The target is an ABM domain-containing protein from Actinomycetes.

Target sequence: MDNHYVVIIPIEIDDESEDAYLAMWQDGAELMAAQPGFVRASMFRTVVPGSRFTLVTVAEWETAGHWAEAMNVCPMLAQRTAVVHASGYEAIRTVLPRSEKGGTRTAG

Starting nanobody (VHH), numbered sequentially along the chain: EVQLVESGGGVVQPGGSLRLSCAASGFTFINYLMEWVRQAPGKGPEWVSSISQLGSGTLYADSVKGRFTISRDNSKNTLYLQMNSLRPEDTALYYCARGVFDPRSPGRVTYDYSSQGTLVTVSS

Computed backbone of the complex, before any changes:
């Protein structure tokens, strides 16, 4: 269970639209959380002034197939006042701390 | 079969009010973001308002903010638009629509089904 399918959604949105968008996001996320294969979703806000993407969603699914099925049931990624740049990802490099608590499973 | 049936249009004087209703059937209503769209004579479609699945988020076009209120009753599979302080420029055919993902513009809301439309005329 090492390599989840990760949906990353950078979002361009005006400050005055943000509260309504976050409320809409929450409704959608609650419905997606009930779908098979959902792992977690987080909304991040930039703390860097002038950033193009003031919000970013990171959502984890067990597989791309689970995400695709959830989208068929609850099609809900985009909002009128936001421009979103969604795509799916898998990790191809991971570096962990070298402490005793940060053990790794590398094959070579 | 997906059906969206709207009602509540009519003729009203400037400053008046109307309430539009949209009854949905043939799909799981609570799973969909819903919208109101209007089309004035000689113009293209104009998005009016959106409401999220559980009603927690609402969005409005700048031209209607403070005057129109979108709502939904998921137990009745019904979408509403309360239109107050109506102006002549609000004259249009109003439709309700079911929001979906637009595959040509990832993350952009569009709609796959809309109602026939109900005419709202605002004139002296």
């Amino acid at each position: 269970m090492d390599n989840h399918y990760v949906v990353i959604i950078p979002i361009e949105i005006d400050d005055e639209s943000e509260d309504a968008y976050l409320a809409m996001w929450q409704d959608g996320a609650e419905l997606m959380a009930a779908q098979p294969g959902f792992v977690r979703a987080s909304m991040f806000r930039t703390v860097v002034p002038g950033s193009r993407f003031t919000l970013v969603t990171v959502a984890e699914w067990e597989t791309a197939g689970h995400w695709a099925e959830a989208m068929n049931v609850c099609p809900m990624l985009a909002q009128r006042t936001a421009v979103v740049h969604a795509s799916g990802y898998e990790a191809i490099r991971t570096v962990l701390p070298r402490s005793e608590k940060g053990g790794t499973r590398t094959a070579g | 079969e997906v059906q969206l049936v709207e009602s509540g249009g009519g003729v009203v004087q400037p400053g008046g009010s109307l309430r539009l209703s949209c009854a949905a059937s043939g799909f799981t209503f609570i799973n969909y973001l819903m919208e109101w769209v209007r089309q004035a004579p000689g113009k293209g479609p104009e998005w009016v308002s959106s409401i999220s699945q559980l009603g927690s988020g609402t969005l409005y076009a700048d031209s209607v903010k403070g005057r129109f209120t979108i709502s939904r009753d998921n137990s009745k599979n019904t979408l509403y638009l309360q239109m107050n302080s109506l102006r002549p420029e609000d004259t249009a055919l109003y439709y309700c629509a079911r929001g979906v993902f637009d595959p040509r513009s990832p993350g952009r809301v569009t709609y796959d089904y809309s109602s026939q439309g109900t005419l709202v005329t605002v004139s002296s």

All structures and outcomes here are computed predictions, with no binding measurements behind them.

## Variant 1: S52→T

S52→T greatly reduces predicted binding relative to the starting nanobody, which is the parent sequence. S52, in the binder's CDR2 loop, lies against M24 and D27 on a target helix and hydrogen-bonds to D27. Threonine keeps the hydroxyl, yet the binder can no longer be placed with confidence. The added methyl group may not fit so close to the helix.

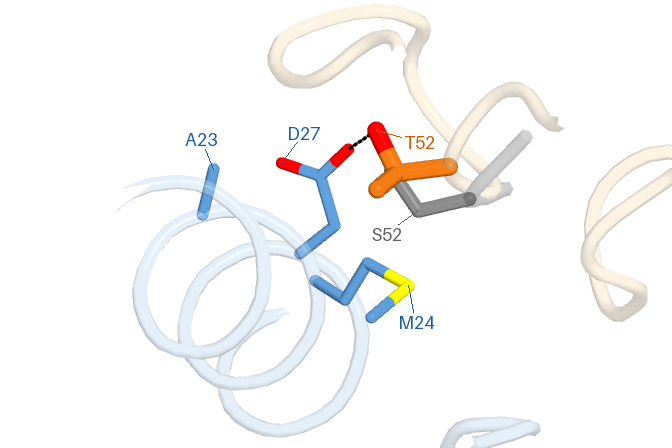
S52→T beside target A23, M24 and D27, with the old side chain in gray, the new one in orange and target residues in blue. Only one of the repeated predictions is pictured each time, with dashes for its possible hydrogen bonds; the discussion ignores those that don't recur across predictions.

## Variant 2: N31→Y

With N31→Y, predicted binding is essentially unchanged. The CDR1 asparagine touches target C74, and the larger tyrosine also reaches target L31 and V73. Covering more of this nonpolar patch brings no evident benefit, so the parent sequence keeps N31.

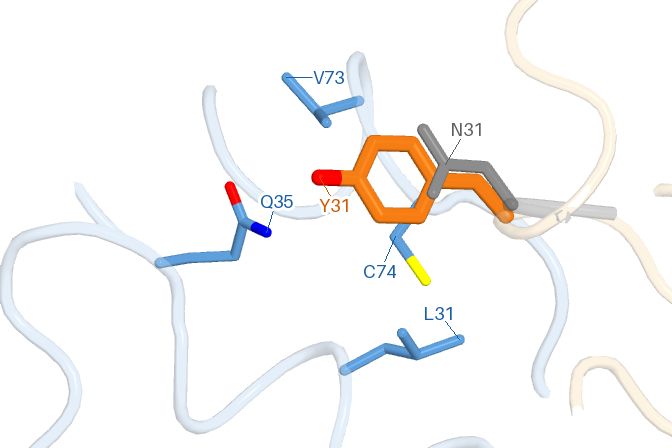
N31→Y with target L31, Q35, V73 and C74.

## Variant 3: V109→I

The V109→I variant is predicted to bind about as well as the parent sequence. V109, in CDR3, rests on A78 in a target loop. Isoleucine extends to target Q79 as well, and binder F101 picks up target P75. The extra packing appears to add little, and the change is dropped.

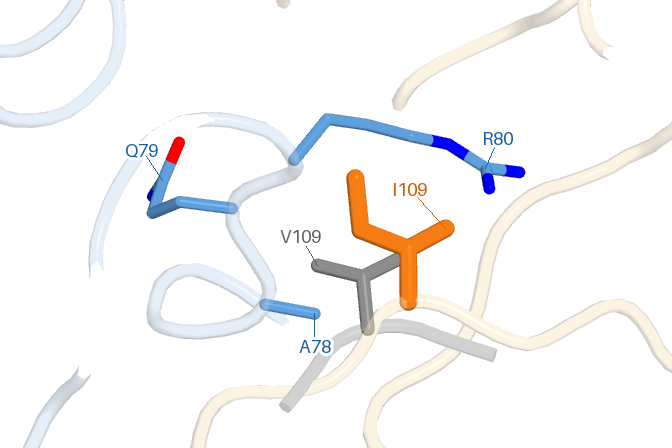
V109→I next to target A78, Q79 and R80.

## Variant 4: E35→T

Predicted binding is sharply reduced by E35→T. E35, on the binder strand following CDR1, forms a salt bridge with target R80, whereas the short, neutral threonine makes no lasting contact. Elsewhere, binder V109 loses target A78 and binder L59 gains target A20. Loss of the charge pair is the likeliest cause of the drop.

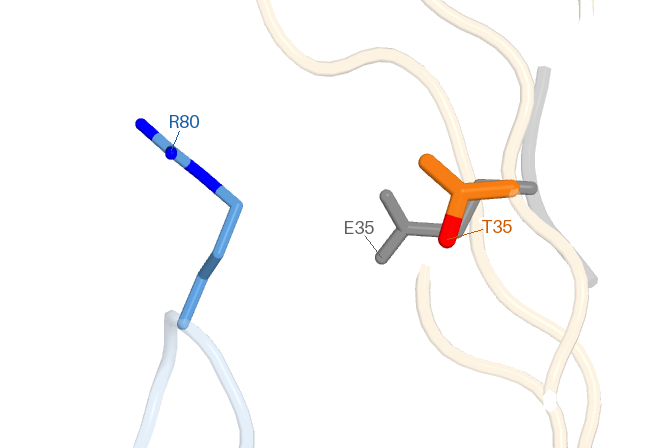
E35→T and target R80.

## Variant 5: Q53→R

With Q53→R, the nanobody is predicted to bind much more weakly. Q53 in CDR2 leans on target L31, but the arginine variant has no reliable docked arrangement to compare. A longer, charged side chain may be hard to accommodate beside that leucine.

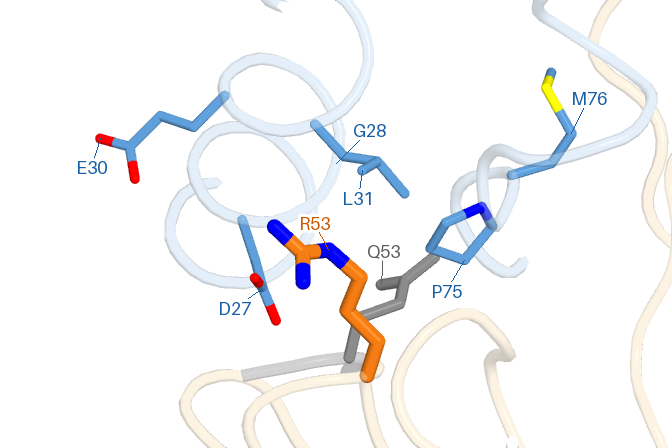
Q53→R among target D27, E30, L31, P75 and M76.

## Variant 6: I51→V

I51→V leaves predicted binding about where it was. At the base of CDR2, isoleucine and valine both only graze target M24, so the methyl group removed probably does little at the interface. The parent sequence retains I51.

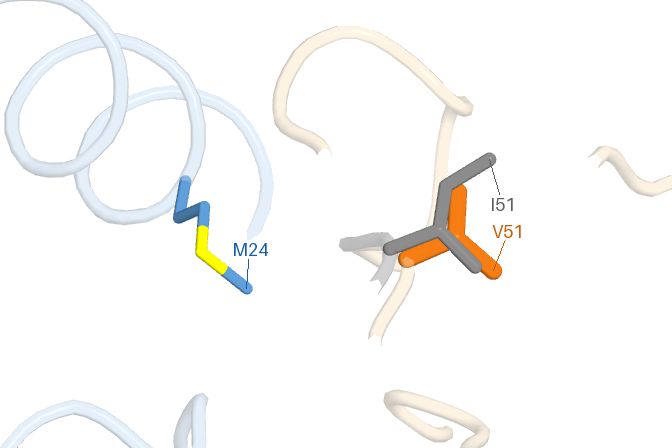
I51→V near target M24.

## Variant 7: V109→W

V109→W makes no appreciable difference to predicted binding. Tryptophan keeps valine's contact with target A78 and adds target L77. There seems to be room for a large ring at this CDR3 position, but no reward for bulk alone, and the change is not kept.

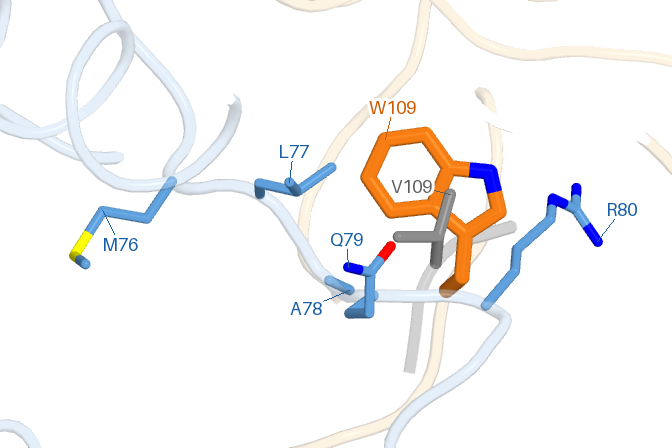
V109→W alongside target residues M76 to R80.

## Variant 8: S52→I

The S52→I variant is predicted to bind far more weakly. Isoleucine lacks the hydroxyl that serine offers to target D27, and the modelled complex becomes uncertain. Since threonine has a hydroxyl and also fares badly, crowding against target M24 and D27 is the more plausible shared cause.

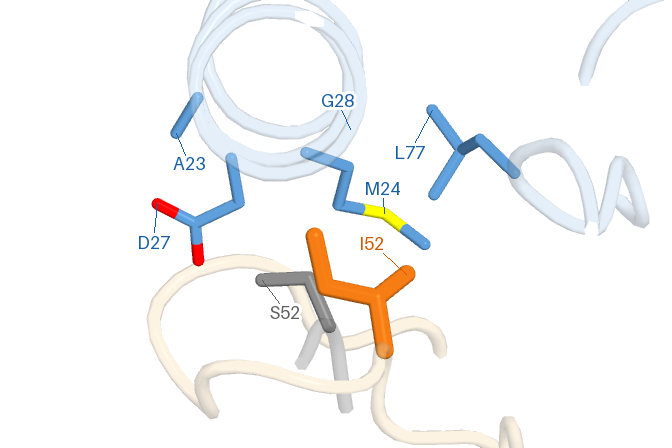
S52→I with target A23, M24, D27, G28 and L77.

## Variant 9: S52→Y

A large reduction in predicted binding follows S52→Y. Serine's close fit against target M24 and D27 gives way to a complex with no dependable geometry. Tyrosine carries its hydroxyl at the far end of a rigid ring, which probably neither fits the space nor reproduces the hydrogen bond.

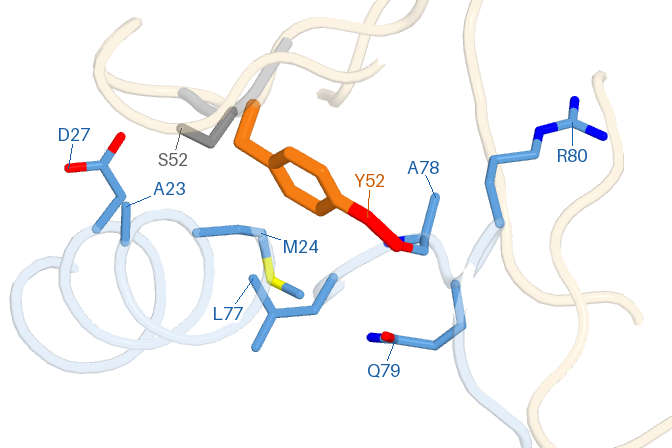
S52→Y amid target A23, M24, D27 and L77 to R80.

## Variant 10: L54→R/G57→Y/Y111→D

Together, L54→R/G57→Y/Y111→D greatly reduce predicted binding. In the parent sequence, L54 of CDR2 touches target D27 and hydrogen-bonds to it through the binder backbone. Nearby G57 skims target A20, A23, M24 and D27, while Y111 of CDR3 brushes target R80. The variant cannot be positioned reliably. A ring in place of glycine could crowd the helix, but the effects of the three changes cannot be separated.

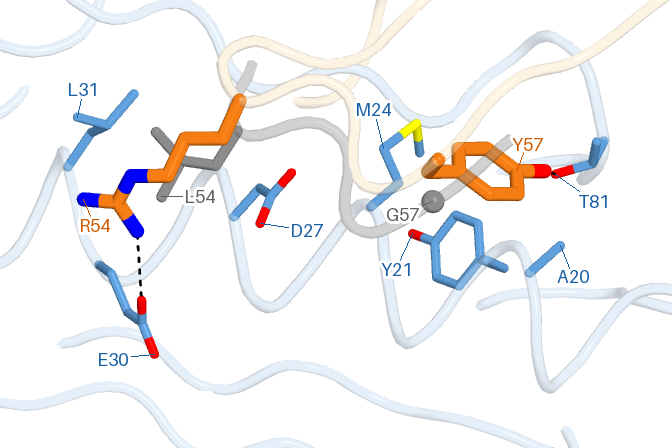
G57→Y and L54→R with target A20, Y21, M24, D27, E30, L31 and T81.

## Variant 11: G57→N

On its own, G57→N is predicted to make binding much weaker. Glycine makes only glancing contact with the target helix from A20 to D27, yet with asparagine the binder finds no convincing placement. Light contact need not mean spare room: CDR2 may require a very small residue here, or a backbone shape that asparagine disturbs.

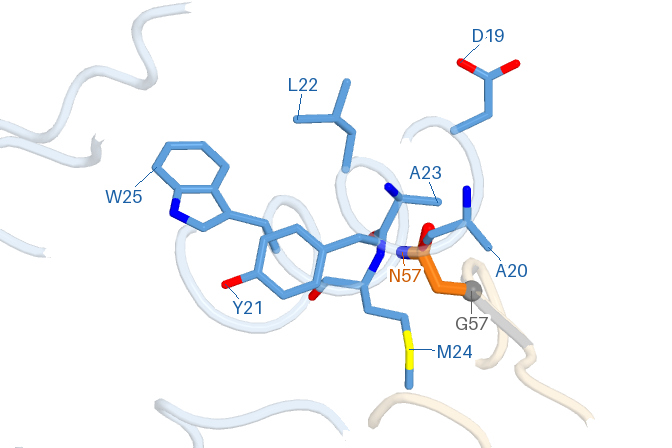
G57→N, laid onto the pose of the parent sequence, with target residues D19 to W25.

## Variant 12: N31→K/R108→K/V109→I

Predicted binding is reduced for N31→K/R108→K/V109→I. Binder position 31 trades target C74 for V73. In CDR3, K108 brushes target A78 where arginine had no stable contact, and I109 touches target R80 as well as A78. V109→I alone is neutral, which suggests that the cost comes from one of the lysines or from the combination. The contacts do not settle which.

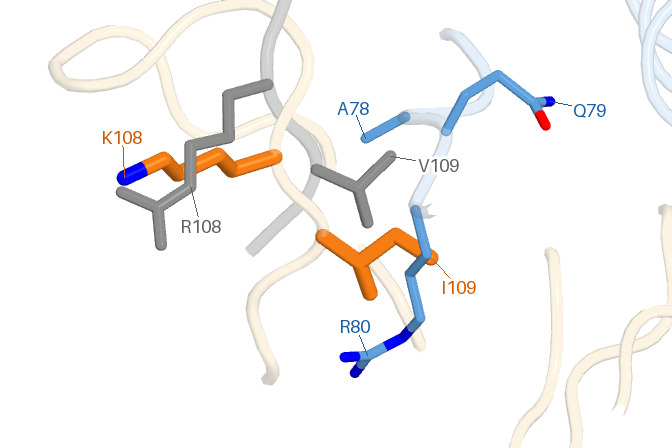
V109→I and R108→K beside target A78, Q79 and R80.

## Variant 13: N31→Y/G57→A/V109→P

The combination N31→Y/G57→A/V109→P leaves predicted binding roughly unchanged. Binder Y31 again adds target L31 and V73 to the C74 contact, and A57 settles on target A23 and M24, which glycine only skimmed. P109 gives up valine's contact with target A78, and the binder shifts on the target. Alanine thus appears tolerable at position 57 in this setting, although gains and losses may be cancelling. None of the changes is carried forward.

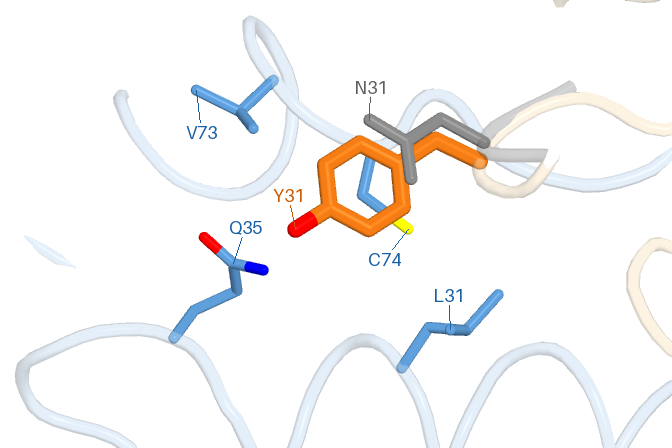
The N31→Y change with target L31, Q35, V73 and C74.

## Variant 14: S52→V

S52→V strongly reduces predicted binding. Valine cannot make serine's hydrogen bond to target D27, and no trustworthy complex emerges. Threonine, isoleucine, tyrosine and valine differ in polarity but are all larger than serine, so a tight space against target M24 and D27 would account for all four results.

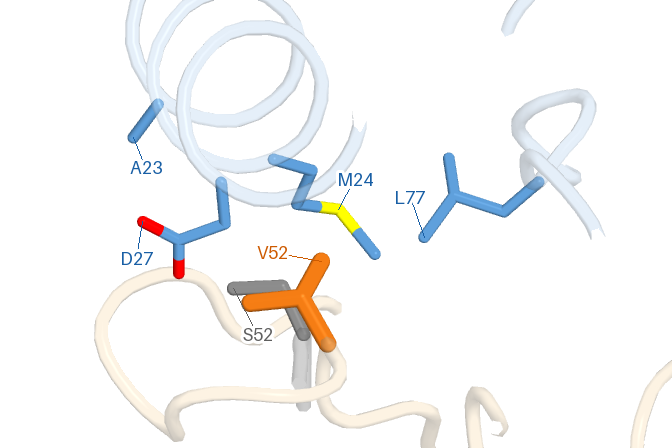
S52→V near target A23, M24, D27 and L77.

## Variant 15: Q53→L

The nanobody carrying Q53→L is predicted to bind far more weakly. Leucine might seem a natural partner for target L31, which glutamine touches, but the binder's placement becomes uncertain. With both arginine and leucine disfavored, the position may depend on glutamine's slim shape and neutral, polar tip.

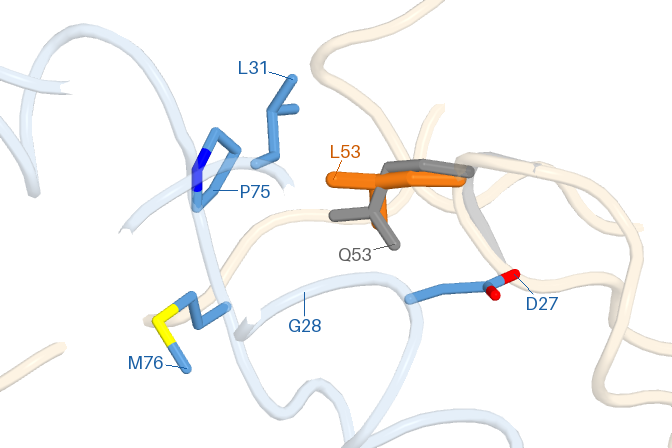
Q53→L among target D27, G28, L31, P75 and M76.

## Variant 16: V109→T

With V109→T, predicted binding is improved. Where valine simply rests on target A78, threonine hydrogen-bonds to that residue's backbone and lies against target L77. The two side chains are nearly the same shape, and the larger isoleucine and tryptophan bring no gain, so the hydroxyl pairing with the target loop's backbone is the likely reason. This variant becomes the parent sequence.

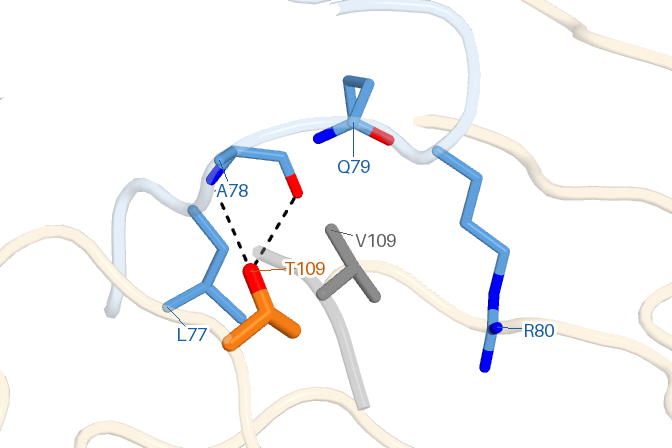
V109→T beside target L77, A78, Q79 and R80.

## Variant 17: G107→Y

Adding G107→Y gives a nanobody predicted to bind more tightly than the parent sequence. The CDR3 glycine has only faint contact with target A78 and V84. Tyrosine lies against target W67, A86 and S87, and hydrogen-bonds to target Y5 and the backbone of G88, both on strands. Binder F101 also gains target A68 and N72. The ring probably fills space that glycine leaves empty while bringing a hydroxyl within reach of polar partners. Y107 joins T109 in the parent sequence.

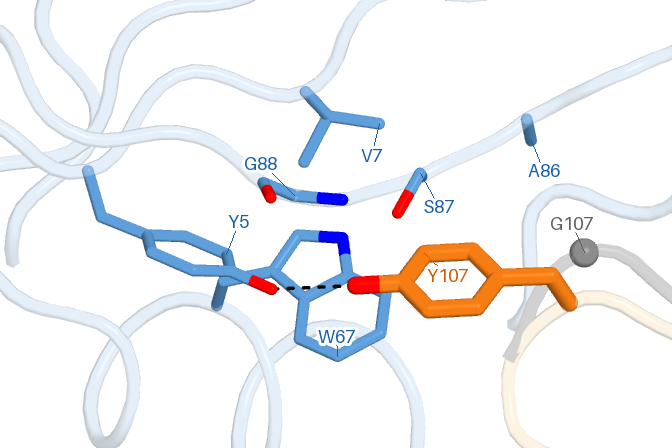
G107→Y with target Y5, V7, W67, A86, S87 and G88.

## Variant 18: L33→M/S56→N/F101→V

L33→M/S56→N/F101→V improves predicted binding. In CDR1, the flexible M33 keeps leucine's contact with target M24 and also reaches M76 and A78. In CDR2, N56 preserves serine's backbone and side-chain hydrogen bonding to target D27, while its packing moves from target A23 to D27. In CDR3, V101 retains target M71 and P75 but gives up phenylalanine's contacts with W67, A68 and N72. Elsewhere, binder W47 gains target T81 and binder P106 loses target W67.

Methionine bridging the target's helix and loop could help, but no change is tested alone, so the gain belongs to the set. All three enter the parent sequence.

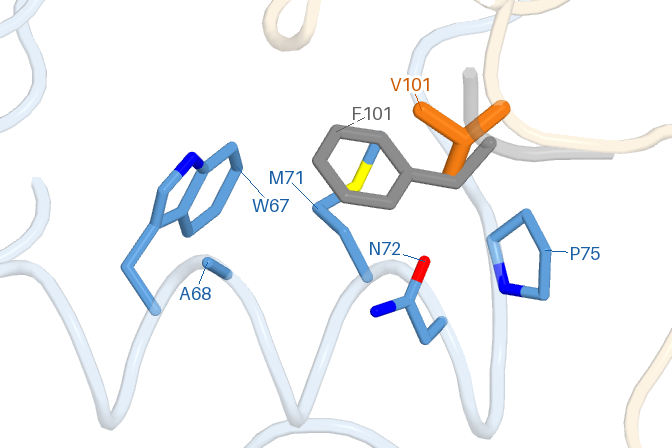
F101→V with target W67, A68, M71, N72 and P75.

## Variant 19: I51→V

On the updated parent sequence, I51→V again leaves predicted binding essentially unchanged. Either side chain has only marginal contact with target M24, consistent with a minor role at the interface. I51 stays.

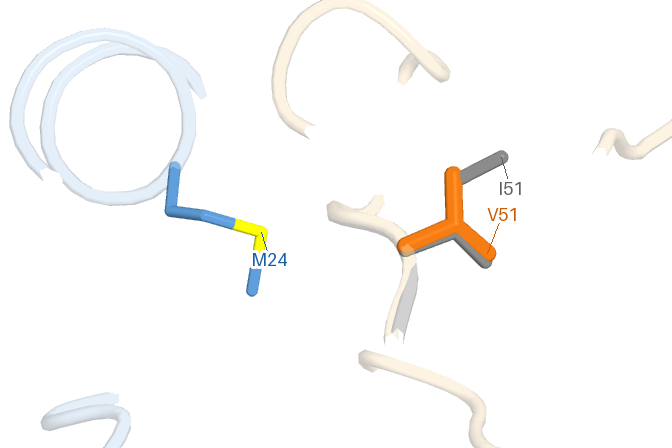
I51→V and target M24.

## Final design

The best design overall is variant 18, which carries L33→M/S56→N/F101→V/G107→Y/V109→T. It is predicted to bind far more tightly than the starting nanobody, and its interface is modelled with confidence.

Final sequence: EVQLVESGGGVVQPGGSLRLSCAASGFTFINYMMEWVRQAPGKGPEWVSSISQLGNGTLYADSVKGRFTISRDNSKNTLYLQMNSLRPEDTALYYCARGVVDPRSPYRTTYDYSSQGTLVTVSS

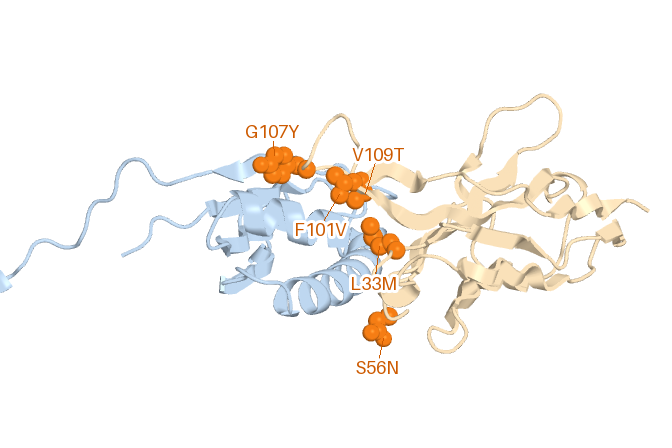
The whole final complex, with the target in pale blue, the binder in pale orange and the side chains that differ from the start as orange spheres.

## What the predictions favor

At the target helix bearing M24 and D27, the predictions favor a close-fitting, polar CDR2. Target D27 takes hydrogen bonds from the side chains of binder S52 and N56 and from the binder backbone at positions 54 to 56. Position 52 is best left as serine and position 57 as glycine, with alanine tolerated in one combination. Position 53 favors glutamine, which in the final complex touches target L31 and hydrogen-bonds to the backbone of target P75.

Along the target loop from C74 to T81, the favored binder has an acidic side chain at position 35 to pair with target R80, which hydrophobic binder residues W47 and L59 also contact. A small hydroxyl-bearing residue, threonine, suits position 109 opposite the backbone of target A78. Binder N31 and Y32 cover target V73 to P75. Binder M33 and V101 supply nonpolar packing, though they are supported only as a set with N56. At position 107, tyrosine extends the interface to target W67 and the strands carrying Y5 and G88.

The changes to avoid, by these predictions, are larger side chains at binder position 52, arginine or leucine at 53, asparagine at 57 and loss of the charge at 35. Tyrosine at 31 and larger hydrophobic residues at 109 add contact without improving predicted binding.